Engineer: The site on this YdbL family protein from Oceanospirillaceae is a largely helical surface where lysines, arginines and glutamates surround a small hydrophobic patch. An antibody Fv has to cover that patch while accommodating the charges around it.
The target is: MIKYALKTVMKPFILLTLMFSLANTAWALSLDEAKSQGLVGELSNGYLGLVKNGNAAVKNLVDDINRKRRAAYAAKAKKAGVELKIIEIRIGERLQERANKGEYVQRSNGQWQQK
The starting Fv is: VH: EVKLEESGGGLVQPGGSMKLSCAASGFKISDDDMDWVRQSPEKGLEWVAEIGDEGRIPAIHYAESVKGRFTVSRDDSKSSVYLQMNSLRAEDTGIYYCSGLYFRYWGQGTLVTVSA VL: QVVLTQSPGIMSASPGEKVTITCSASSSVFGVYWFQQKPGTSPKLWIYSTSNLASGVPARFRGSGSGTSYSLTISRMEAEDAATYYCQQLLSRSFTFGGGTKLEIK

A model of the two together, with the target as the first chain:
Amino acid sequence: MIKYALKTVMKPFILLTLMFSLANTAWALSLDEAKSQGLVGELSNGYLGLVKNGNAAVKNLVDDINRKRRAAYAAKAKKAGVELKIIEIRIGERLQERANKGEYVQRSNGQWQQK
Amino acid sequence: EVKLEESGGGLVQPGGSMKLSCAASGFKISDDDMDWVRQSPEKGLEWVAEIGDEGRIPAIHYAESVKGRFTVSRDDSKSSVYLQMNSLRAEDTGIYYCSGLYFRYWGQGTLVTVSA
Amino acid sequence: QVVLTQSPGIMSASPGEKVTITCSASSSVFGVYWFQQKPGTSPKLWIYSTSNLASGVPARFRGSGSGTSYSLTISRMEAEDAATYYCQQLLSRSFTFGGGTKLEIK
């Protein structure tokens, strides 16, 4: 009786802990994976955009990378003595030009184009 | 002190080839875009080529007037940028400058004369 | 490709005279750069991002403009200001220069 009840309670708890650990690992989506899956693409202004409405993990990935990109662009603009927007547009053109086959870039009219 | 030094200019016949070099000191070019700009009495300052800093696959672009004839390259281990010029024409005559940090730094220039 | 047209091509000014050089773009840009060049020397960055003086540039120089219309102004001409001035745009990868304005001292 006691052995049976203890096994039953511990099994659901252990399984939930493992699923929680696997779910946390699944949130570590890389930029390359998100691009290859068609979830995100390159805007013409040097930032990532959502190709379609994504889940919170994809949105958080985009926001985090764009924050890091903006900081890097600002540092480059300050070093060069140019306006931030010049860096954003110039790097944006390069990122769109270098996008891999099957990845998405956004045209100036807002439409997504698959490379 | 930032310094850019161009070399390799001289006299060349139409249809000939020439390679220009640009040596940088006082800053690391590995983090900067580099550009070639030429100057002639007829056309003034004319941008020629850019090479980006992305190491593995640098962004490379050319003025339409030189596309297919000129090749820009870089060797970050030598702090150097190169311009290979092929199929040279009389209108390619001018002083060739290399420039860094979004045209903040300029070398002294090297003269290229394309004449029969 | 953005074309920059400078005006005038050549001008002269007396010491103390106000000088204005213009740079017109064929389509809107986010700003222009100005370079000063004296004979036998390379171009020098003079004004960056439309209105910011480069290091060592005298305060009598001013840059202004937006969109398609930009200018370089010298409030009081001095003999050392005699040079050729070029404007440049950095918006497109072509990095187009204006044709230059040769400024002479009377």
């Amino acid at each position: 009786m006691i052995k049976y009840a203890l096994k039953t309670v511990m099994k659901p708890f252990i399984l939930l802990t493992l699923m929680f650990s696997l779910a946390n690992t699944a949130w570590a989506l890389s930029l390359d994976e998100a691009k290859s899956q068609g979830l995100v693409g390159e805007l013409s202004n040097g930032y990532l955009g959502l190709v379609k409405n994504g889940n919170a993990a994809v949105k958080n990935l985009v926001d985090d990378i764009n924050r890091k990109r903006r900081a890097a662009y600002a540092a480059k603009a300050k070093k060069a003595g140019v306006e931030l927007k010049i860096i954003e547009i110039r790097i944006g053109e390069r990122l769109q030009e270098r996008a891999n086959k099957g990845e998405y870039v956004q045209r100036s009219n807002g439409q997504w184009q698959q490379k | 002190e930032v310094k850019l030094e161009e070399s390799g200019g001289g006299l060349v016949q139409p249809g000939g080839s020439m390679k220009l070099s640009c040596a940088a000191s006082g800053f690391k070019i590995s983090d900067d875009d580099m550009d070639w700009v030429r100057q002639s009495p007829e056309k003034g300052l004319e941008w020629v080529a850019e090479i980006g800093d992305e190491g593995r696959i640098p962004a490379i672009h050319y003025a339409e007037s030189v596309k297919g004839r000129f090749t820009v390259s870089r060797d970050d281990s030598k702090s150097s940028v190169y311009l290979q010029m092929n199929s040279l024409r009389a209108e390619d005559t001018g002083i060739y400058y290399c420039s860094g940090l979004y045209f903040r730094y300029w070398g002294q220039g090297t003269l290229v004369t394309v004449s029969a | 490709q953005v074309v920059l047209t400078q005006s005038p091509g050549i001008m002269s000014a007396s010491p103390g005279e106000k000088v204005t050089i213009t740079c017109s773009a064929s389509s809107s840009v986010f700003g222009v750069y100005w370079f000063q060049q004296k004979p036998g020397t390379s171009p020098k960055l003079w004004i960056y991002s439309t209105s910011n003086l480069a290091s060592g540039v005298p305060a009598r120089f001013r840059g202004s403009g937006s969109g398609t219309s930009y200018s370089l102004t010298i409030s009081r001409m001095e003999a050392e200001d005699a040079a050729t001035y070029y404007c440049q745009q950095l918006l497109s990868r072509s990095f187009t220069f204006g044709g230059g304005t040769k400024l002479e001292i009377k």
Numbering runs sequentially along each chain. How do they fit together?

Analyst: Every structure and binding outcome here is predicted, not measured. Heavy-chain acids pair with target K76, K79, R90 and R94. Heavy-chain L101 and Y102 and light-chain L90 cover the patch around target A80, V82, I86 and I87. This design is the first reference, and any variant predicted to improve on the reference replaces it.

Engineer: Should I prioritize heavy-chain L101V when choosing which binders to make?

Analyst: No particular reason; predicted binding is about unchanged. Valine rests on target K79 and A80 as leucine does, so a shorter side chain seems sufficient. L101 stays.

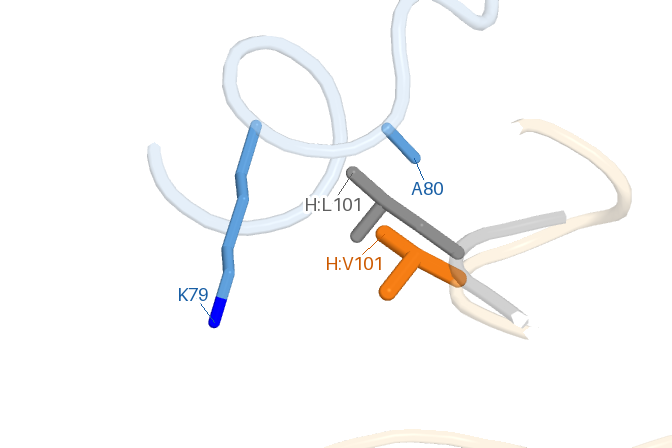
Heavy-chain L101V beside target K79 and A80, with old side chains gray, new ones orange and target residues blue. In every panel, a dashed line is a polar contact in that particular model; the text follows the consensus of the predictions, so the two can differ.

Engineer: Is combining heavy-chain D33F, P58T and L101E with light-chain L90D harmful or helpful?

Analyst: Very harmful, the predictions suggest, and no reliable pose emerges. D33F removes the charge that pairs with target R90 and R94, while L101E and L90D put acids where leucines meet target A80 and I86. P58 only grazes target R98. Lost pairing and buried charge are plausible costs, but the swaps can't be separated.

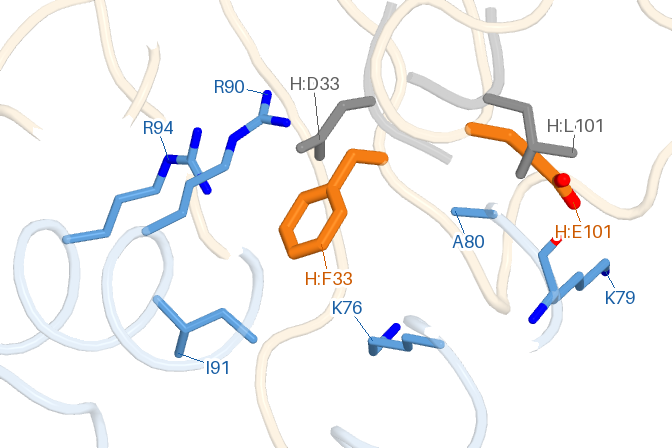
Heavy-chain L101E and D33F near target K79, A80, R90 and R94.

Engineer: After heavy-chain A59L, Y102D and R104S plus light-chain L91F, does the Fv bind more or less avidly?

Analyst: Far less avidly, by prediction, with no dependable pose. Y102D trades a ring lying across target A80, V82, I87 and R90 for a short acid, and R104S removes the arginine that hydrogen-bonds to the target A80 backbone. The other swaps add bulk beside target R94 and I89. Any could contribute.

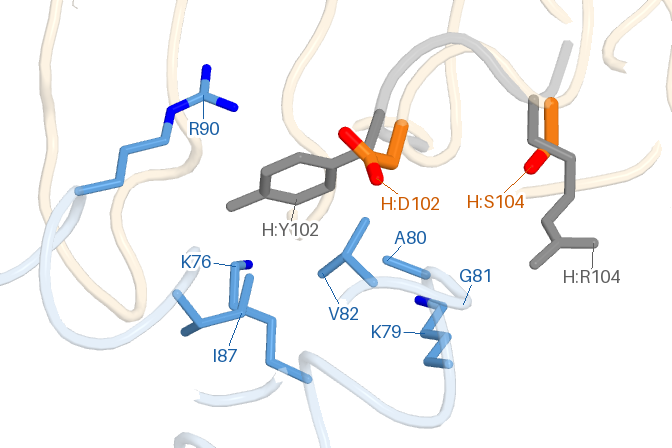
Heavy-chain Y102D and R104S, laid onto the reference pose near target A80, V82, I87 and R90.

Engineer: Will heavy-chain I57D with P58Y let the Fv engage the target more strongly?

Analyst: No, it is expected to engage about as strongly. I57 leans on target R98, whereas D57 forms a salt bridge and a backbone hydrogen bond with target R94; Y58 finds no lasting contact. Meanwhile heavy-chain D33 and E50 lose their bridges to R94, so the new acid may merely take over an existing partner. Neither swap is kept.

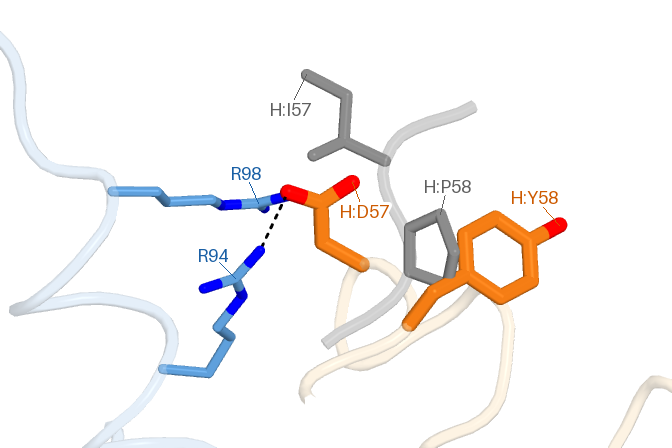
Heavy-chain I57D and P58Y with target R94 and R98.

Engineer: If the heavy-chain R104G variant were made, would it lose grip on the target?

Analyst: Yes, its predicted grip loosens, and its pose becomes uncertain. Glycine has no side chain to replace the arginine's hydrogen bond to the target A80 backbone, and it may also make CDR-H3 floppier. As a lone swap, it shows that this position matters.

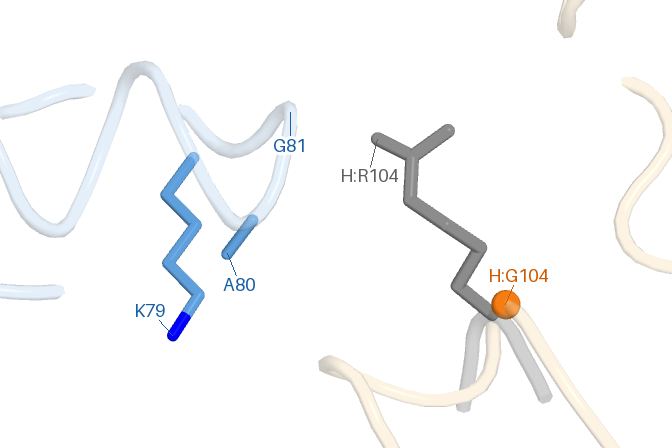
Heavy-chain R104G, laid onto the reference pose beside target K79, A80 and G81.

Engineer: Does light-chain R93Q deserve priority?

Analyst: Not particularly; computed binding holds about level. Arginine bridges to target E93 and E97, while glutamine only brushes target R90 and E93. Light-chain Y33 gains a hydrogen bond to target E83, which may compensate, or the bridges may be worth little in competition with water. R93 stays.

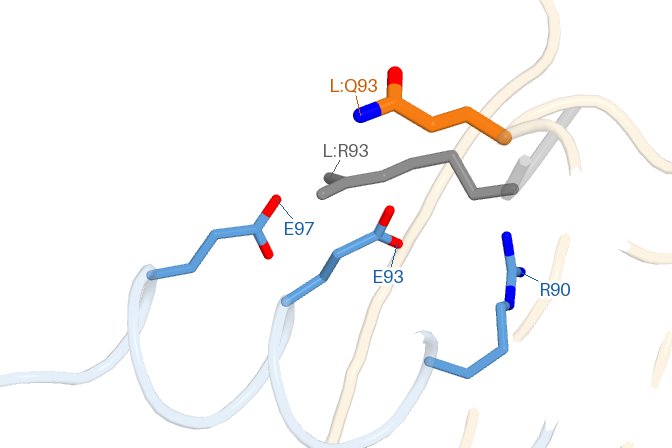
Light-chain R93Q with target R90, E93 and E97.

Engineer: Is light-chain L91T harmful or helpful?

Analyst: Very helpful, by prediction, and it becomes the reference. Leucine presses against target I89, which threonine hardly reaches. Elsewhere, heavy-chain E54 settles against target R94 and R98, adding a backbone hydrogen bond to the latter. The local contacts don't explain the gain; perhaps a smaller residue lets the whole Fv seat better.

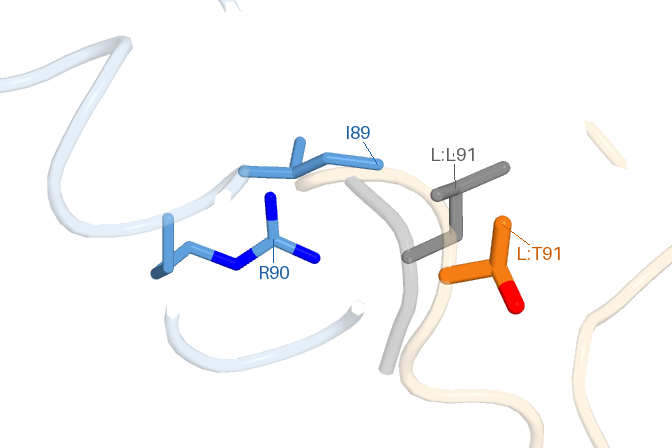
Light-chain L91T beside target I89 and R90.

Engineer: With heavy-chain I57R and A59L and light-chain L90Q and T91R, is binding more or less avid?

Analyst: Much less avid in the prediction, which settles on no trustworthy pose. The new arginines replace residues near target R98 and I89, adding positive charge to face an already basic surface. L90Q makes the contact with target I86 polar, and A59L may crowd target R94. No single culprit is identifiable.

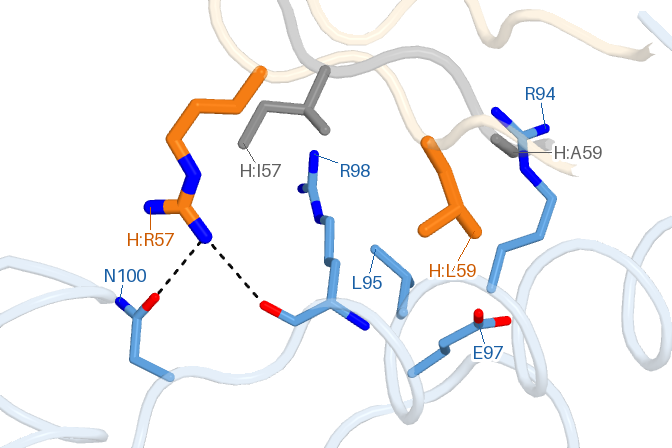
Heavy-chain A59L and I57R near target R94, E97 and R98.

Engineer: Will heavy-chain G52L and Y102I with light-chain Y33F and T91M strengthen engagement?

Analyst: No, engagement is predicted to be far weaker, and the pose is unresolved. Y102I removes the ring from target A80, V82 and I87, and Y33F deletes the hydroxyl available to target E83. G52L and T91M enlarge residues that just skim target R94 and I89. Lost contacts and crowding could both be involved.

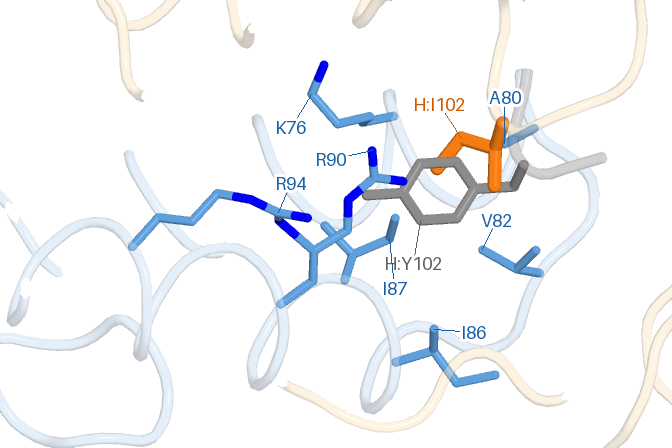
Heavy-chain Y102I near target A80, V82, I86 and I87.

Engineer: Would a variant with heavy-chain E54Q and L101Y and light-chain G31A and T50I lose grip?

Analyst: Yes, its modelled grip loosens sharply. E54 bridges to target R94 and lies against target I91 and R98, but neutral Q54 holds no consistent contact. Y101 keeps target K79 and loses A80. A31 now rests on target E83, while I50 loses threonine's faint touch there. Heavy-chain D32 also lets go of K79, and heavy-chain R104 of A80, so the tyrosine may be too bulky, though it isn't tested alone.

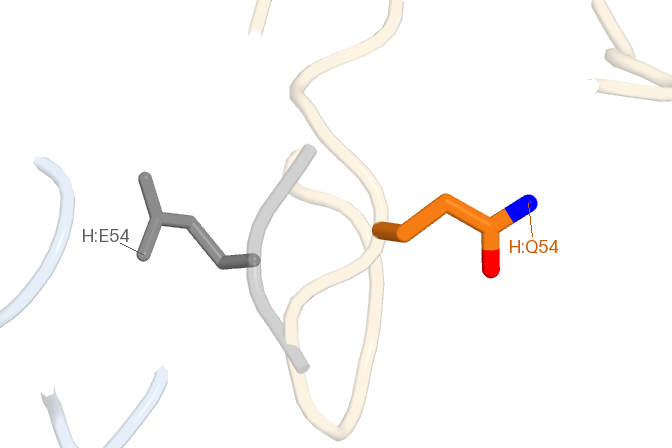
Heavy-chain E54Q, with the old binder laid onto the new pose and no target residue close enough to draw.

Engineer: Should I prioritize heavy-chain G52A with light-chain F30L?

Analyst: Yes, prioritize it; predicted binding rises, and the pair joins the reference. A52 grazes target R94 just as glycine does. L30 keeps target K85 and moves from phenylalanine's contact with I89 to I86, nearer the patch's center. That may be a better fit, or alanine may steady CDR-H2. The gain comes despite heavy-chain D53 losing its bridge to target K76.

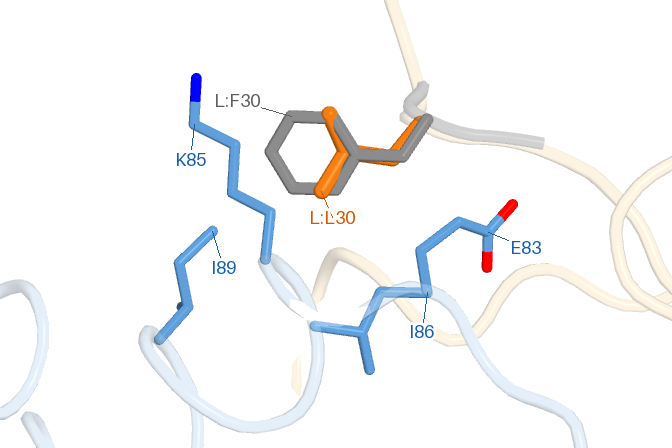
Light-chain F30L among target E83, K85, I86 and I89.

Engineer: Is heavy-chain D32H with I57Y harmful or helpful?

Analyst: Harmful, according to the prediction. Histidine gives up aspartate's salt bridge to target K79, and tyrosine only skims target R98, where isoleucine nestles. Heavy-chain D53 regains target K76, apparently without making up the loss. The missing charge is a plausible cause, but this pair can't establish it.

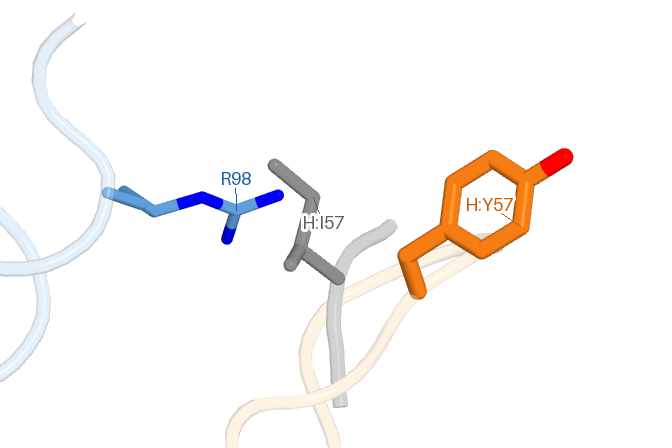
Heavy-chain I57Y beside target R98.

Engineer: After heavy-chain L101I and light-chain L90I, does the Fv bind more or less avidly?

Analyst: Far less avidly in the model, and the pose moves. I101 keeps target A80 but loses K79. L90 lies on target I86 and makes a backbone hydrogen bond with target R90; I90 does neither and just reaches target E93. Isoleucine branches closer to the backbone than leucine, but so does valine, which is tolerated at heavy-chain 101. That makes light-chain 90 the likelier trouble spot, though this is inference.

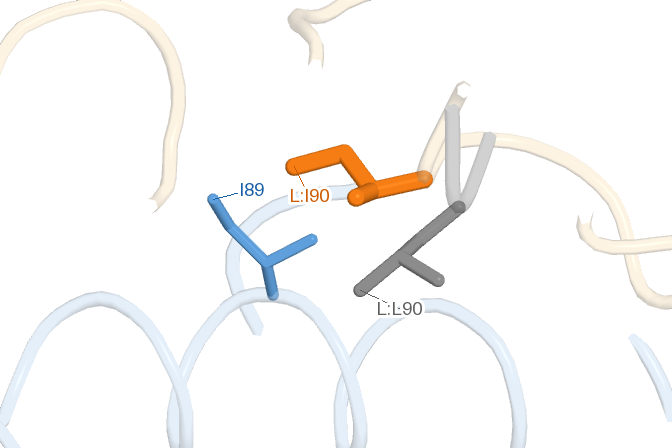
Light-chain L90I near target I89, with the old binder laid onto the new pose.

Engineer: Will heavy-chain R56S and I57Y with light-chain L30V and G31S make engagement stronger?

Analyst: Yes, it is predicted to be stronger, and all four carry forward. V30 keeps target K85 and I86 and adds E83, while S31 hydrogen-bonds to E83, which glycine only grazes. Heavy-chain 56 has no stable contact before or after, and Y57 leaves target R98. Heavy-chain Y102 also gains target I86. The fit around E83 may help, as may shedding a positive charge, but credit can't be assigned. I57Y's presence here does strengthen the suspicion against heavy-chain D32H.

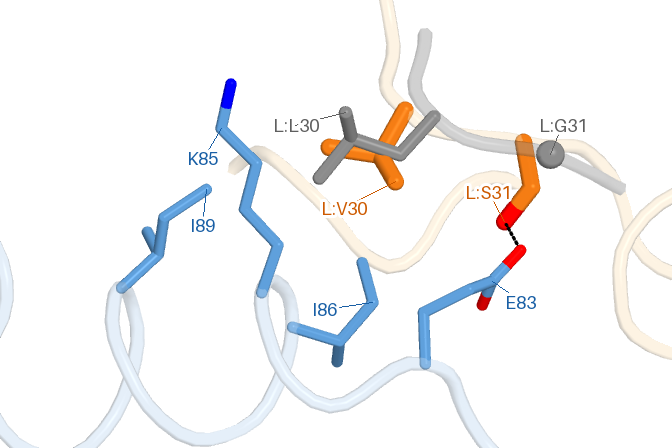
Light-chain L30V and G31S with target E83, K85, I86 and I89.

Engineer: If the heavy-chain D31E variant were made, would it lose grip?

Analyst: No, its computed grip stays about the same. Aspartate sits at the fringe of target K76 and K79, and the longer glutamate forms a salt bridge with K79. That lysine already has heavy-chain D32 as a partner, so another may add little, and heavy-chain H61 loses its hydrogen bond to target E97. D31 stays.

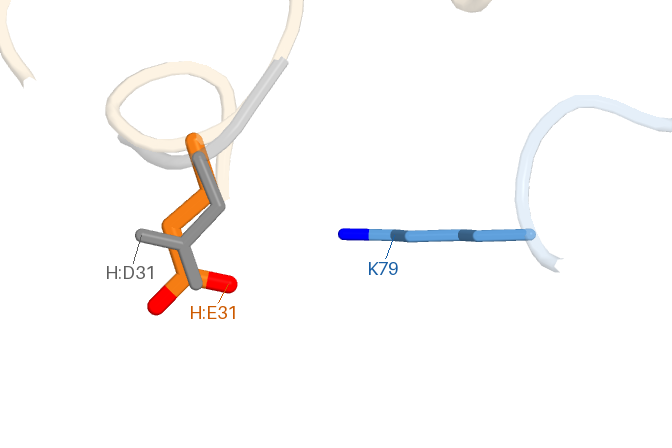
Heavy-chain D31E beside target K79.

Engineer: Which design comes out best overall?

Analyst: The one carrying heavy-chain G52A, R56S and I57Y with light-chain F30V, G31S and L91T. It is predicted to bind far better than the start, with a confidently modelled interface.
Its sequence is: VH: EVKLEESGGGLVQPGGSMKLSCAASGFKISDDDMDWVRQSPEKGLEWVAEIADEGSYPAIHYAESVKGRFTVSRDDSKSSVYLQMNSLRAEDTGIYYCSGLYFRYWGQGTLVTVSA VL: QVVLTQSPGIMSASPGEKVTITCSASSSVVSVYWFQQKPGTSPKLWIYSTSNLASGVPARFRGSGSGTSYSLTISRMEAEDAATYYCQQLTSRSFTFGGGTKLEIK

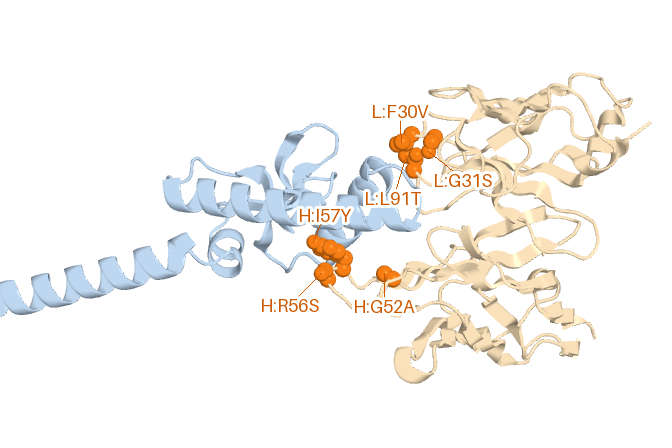
The whole final complex, with the target pale blue, the binder pale orange and side chains that differ from the start as orange spheres.

Engineer: What does this target want from a binder?

Analyst: The predictions favor a hydrophobic center with matched polar edges. Heavy-chain Y102, leucine or valine at heavy-chain 101, and light-chain L90 cover target A80, V82, I86 and I87, while heavy-chain R104 holds the A80 backbone. Heavy-chain acids at 32, 33, 50 and 53 meet target K76, K79 and R94. Light-chain S31, Y33 and S49 offer hydroxyls to target E83, beside a compact aliphatic residue at light-chain 30. The clearest single gain is threonine in place of leucine at light-chain 91.

They argue against glycine at heavy-chain 104, and show no net benefit from extra acids aimed at already paired target charges. They also discourage replacing heavy-chain Y102 or light-chain L90, removing the heavy-chain acids at 32, 33 or 54, and putting charge or bulk at heavy-chain 101, although those warnings rest on combined swaps.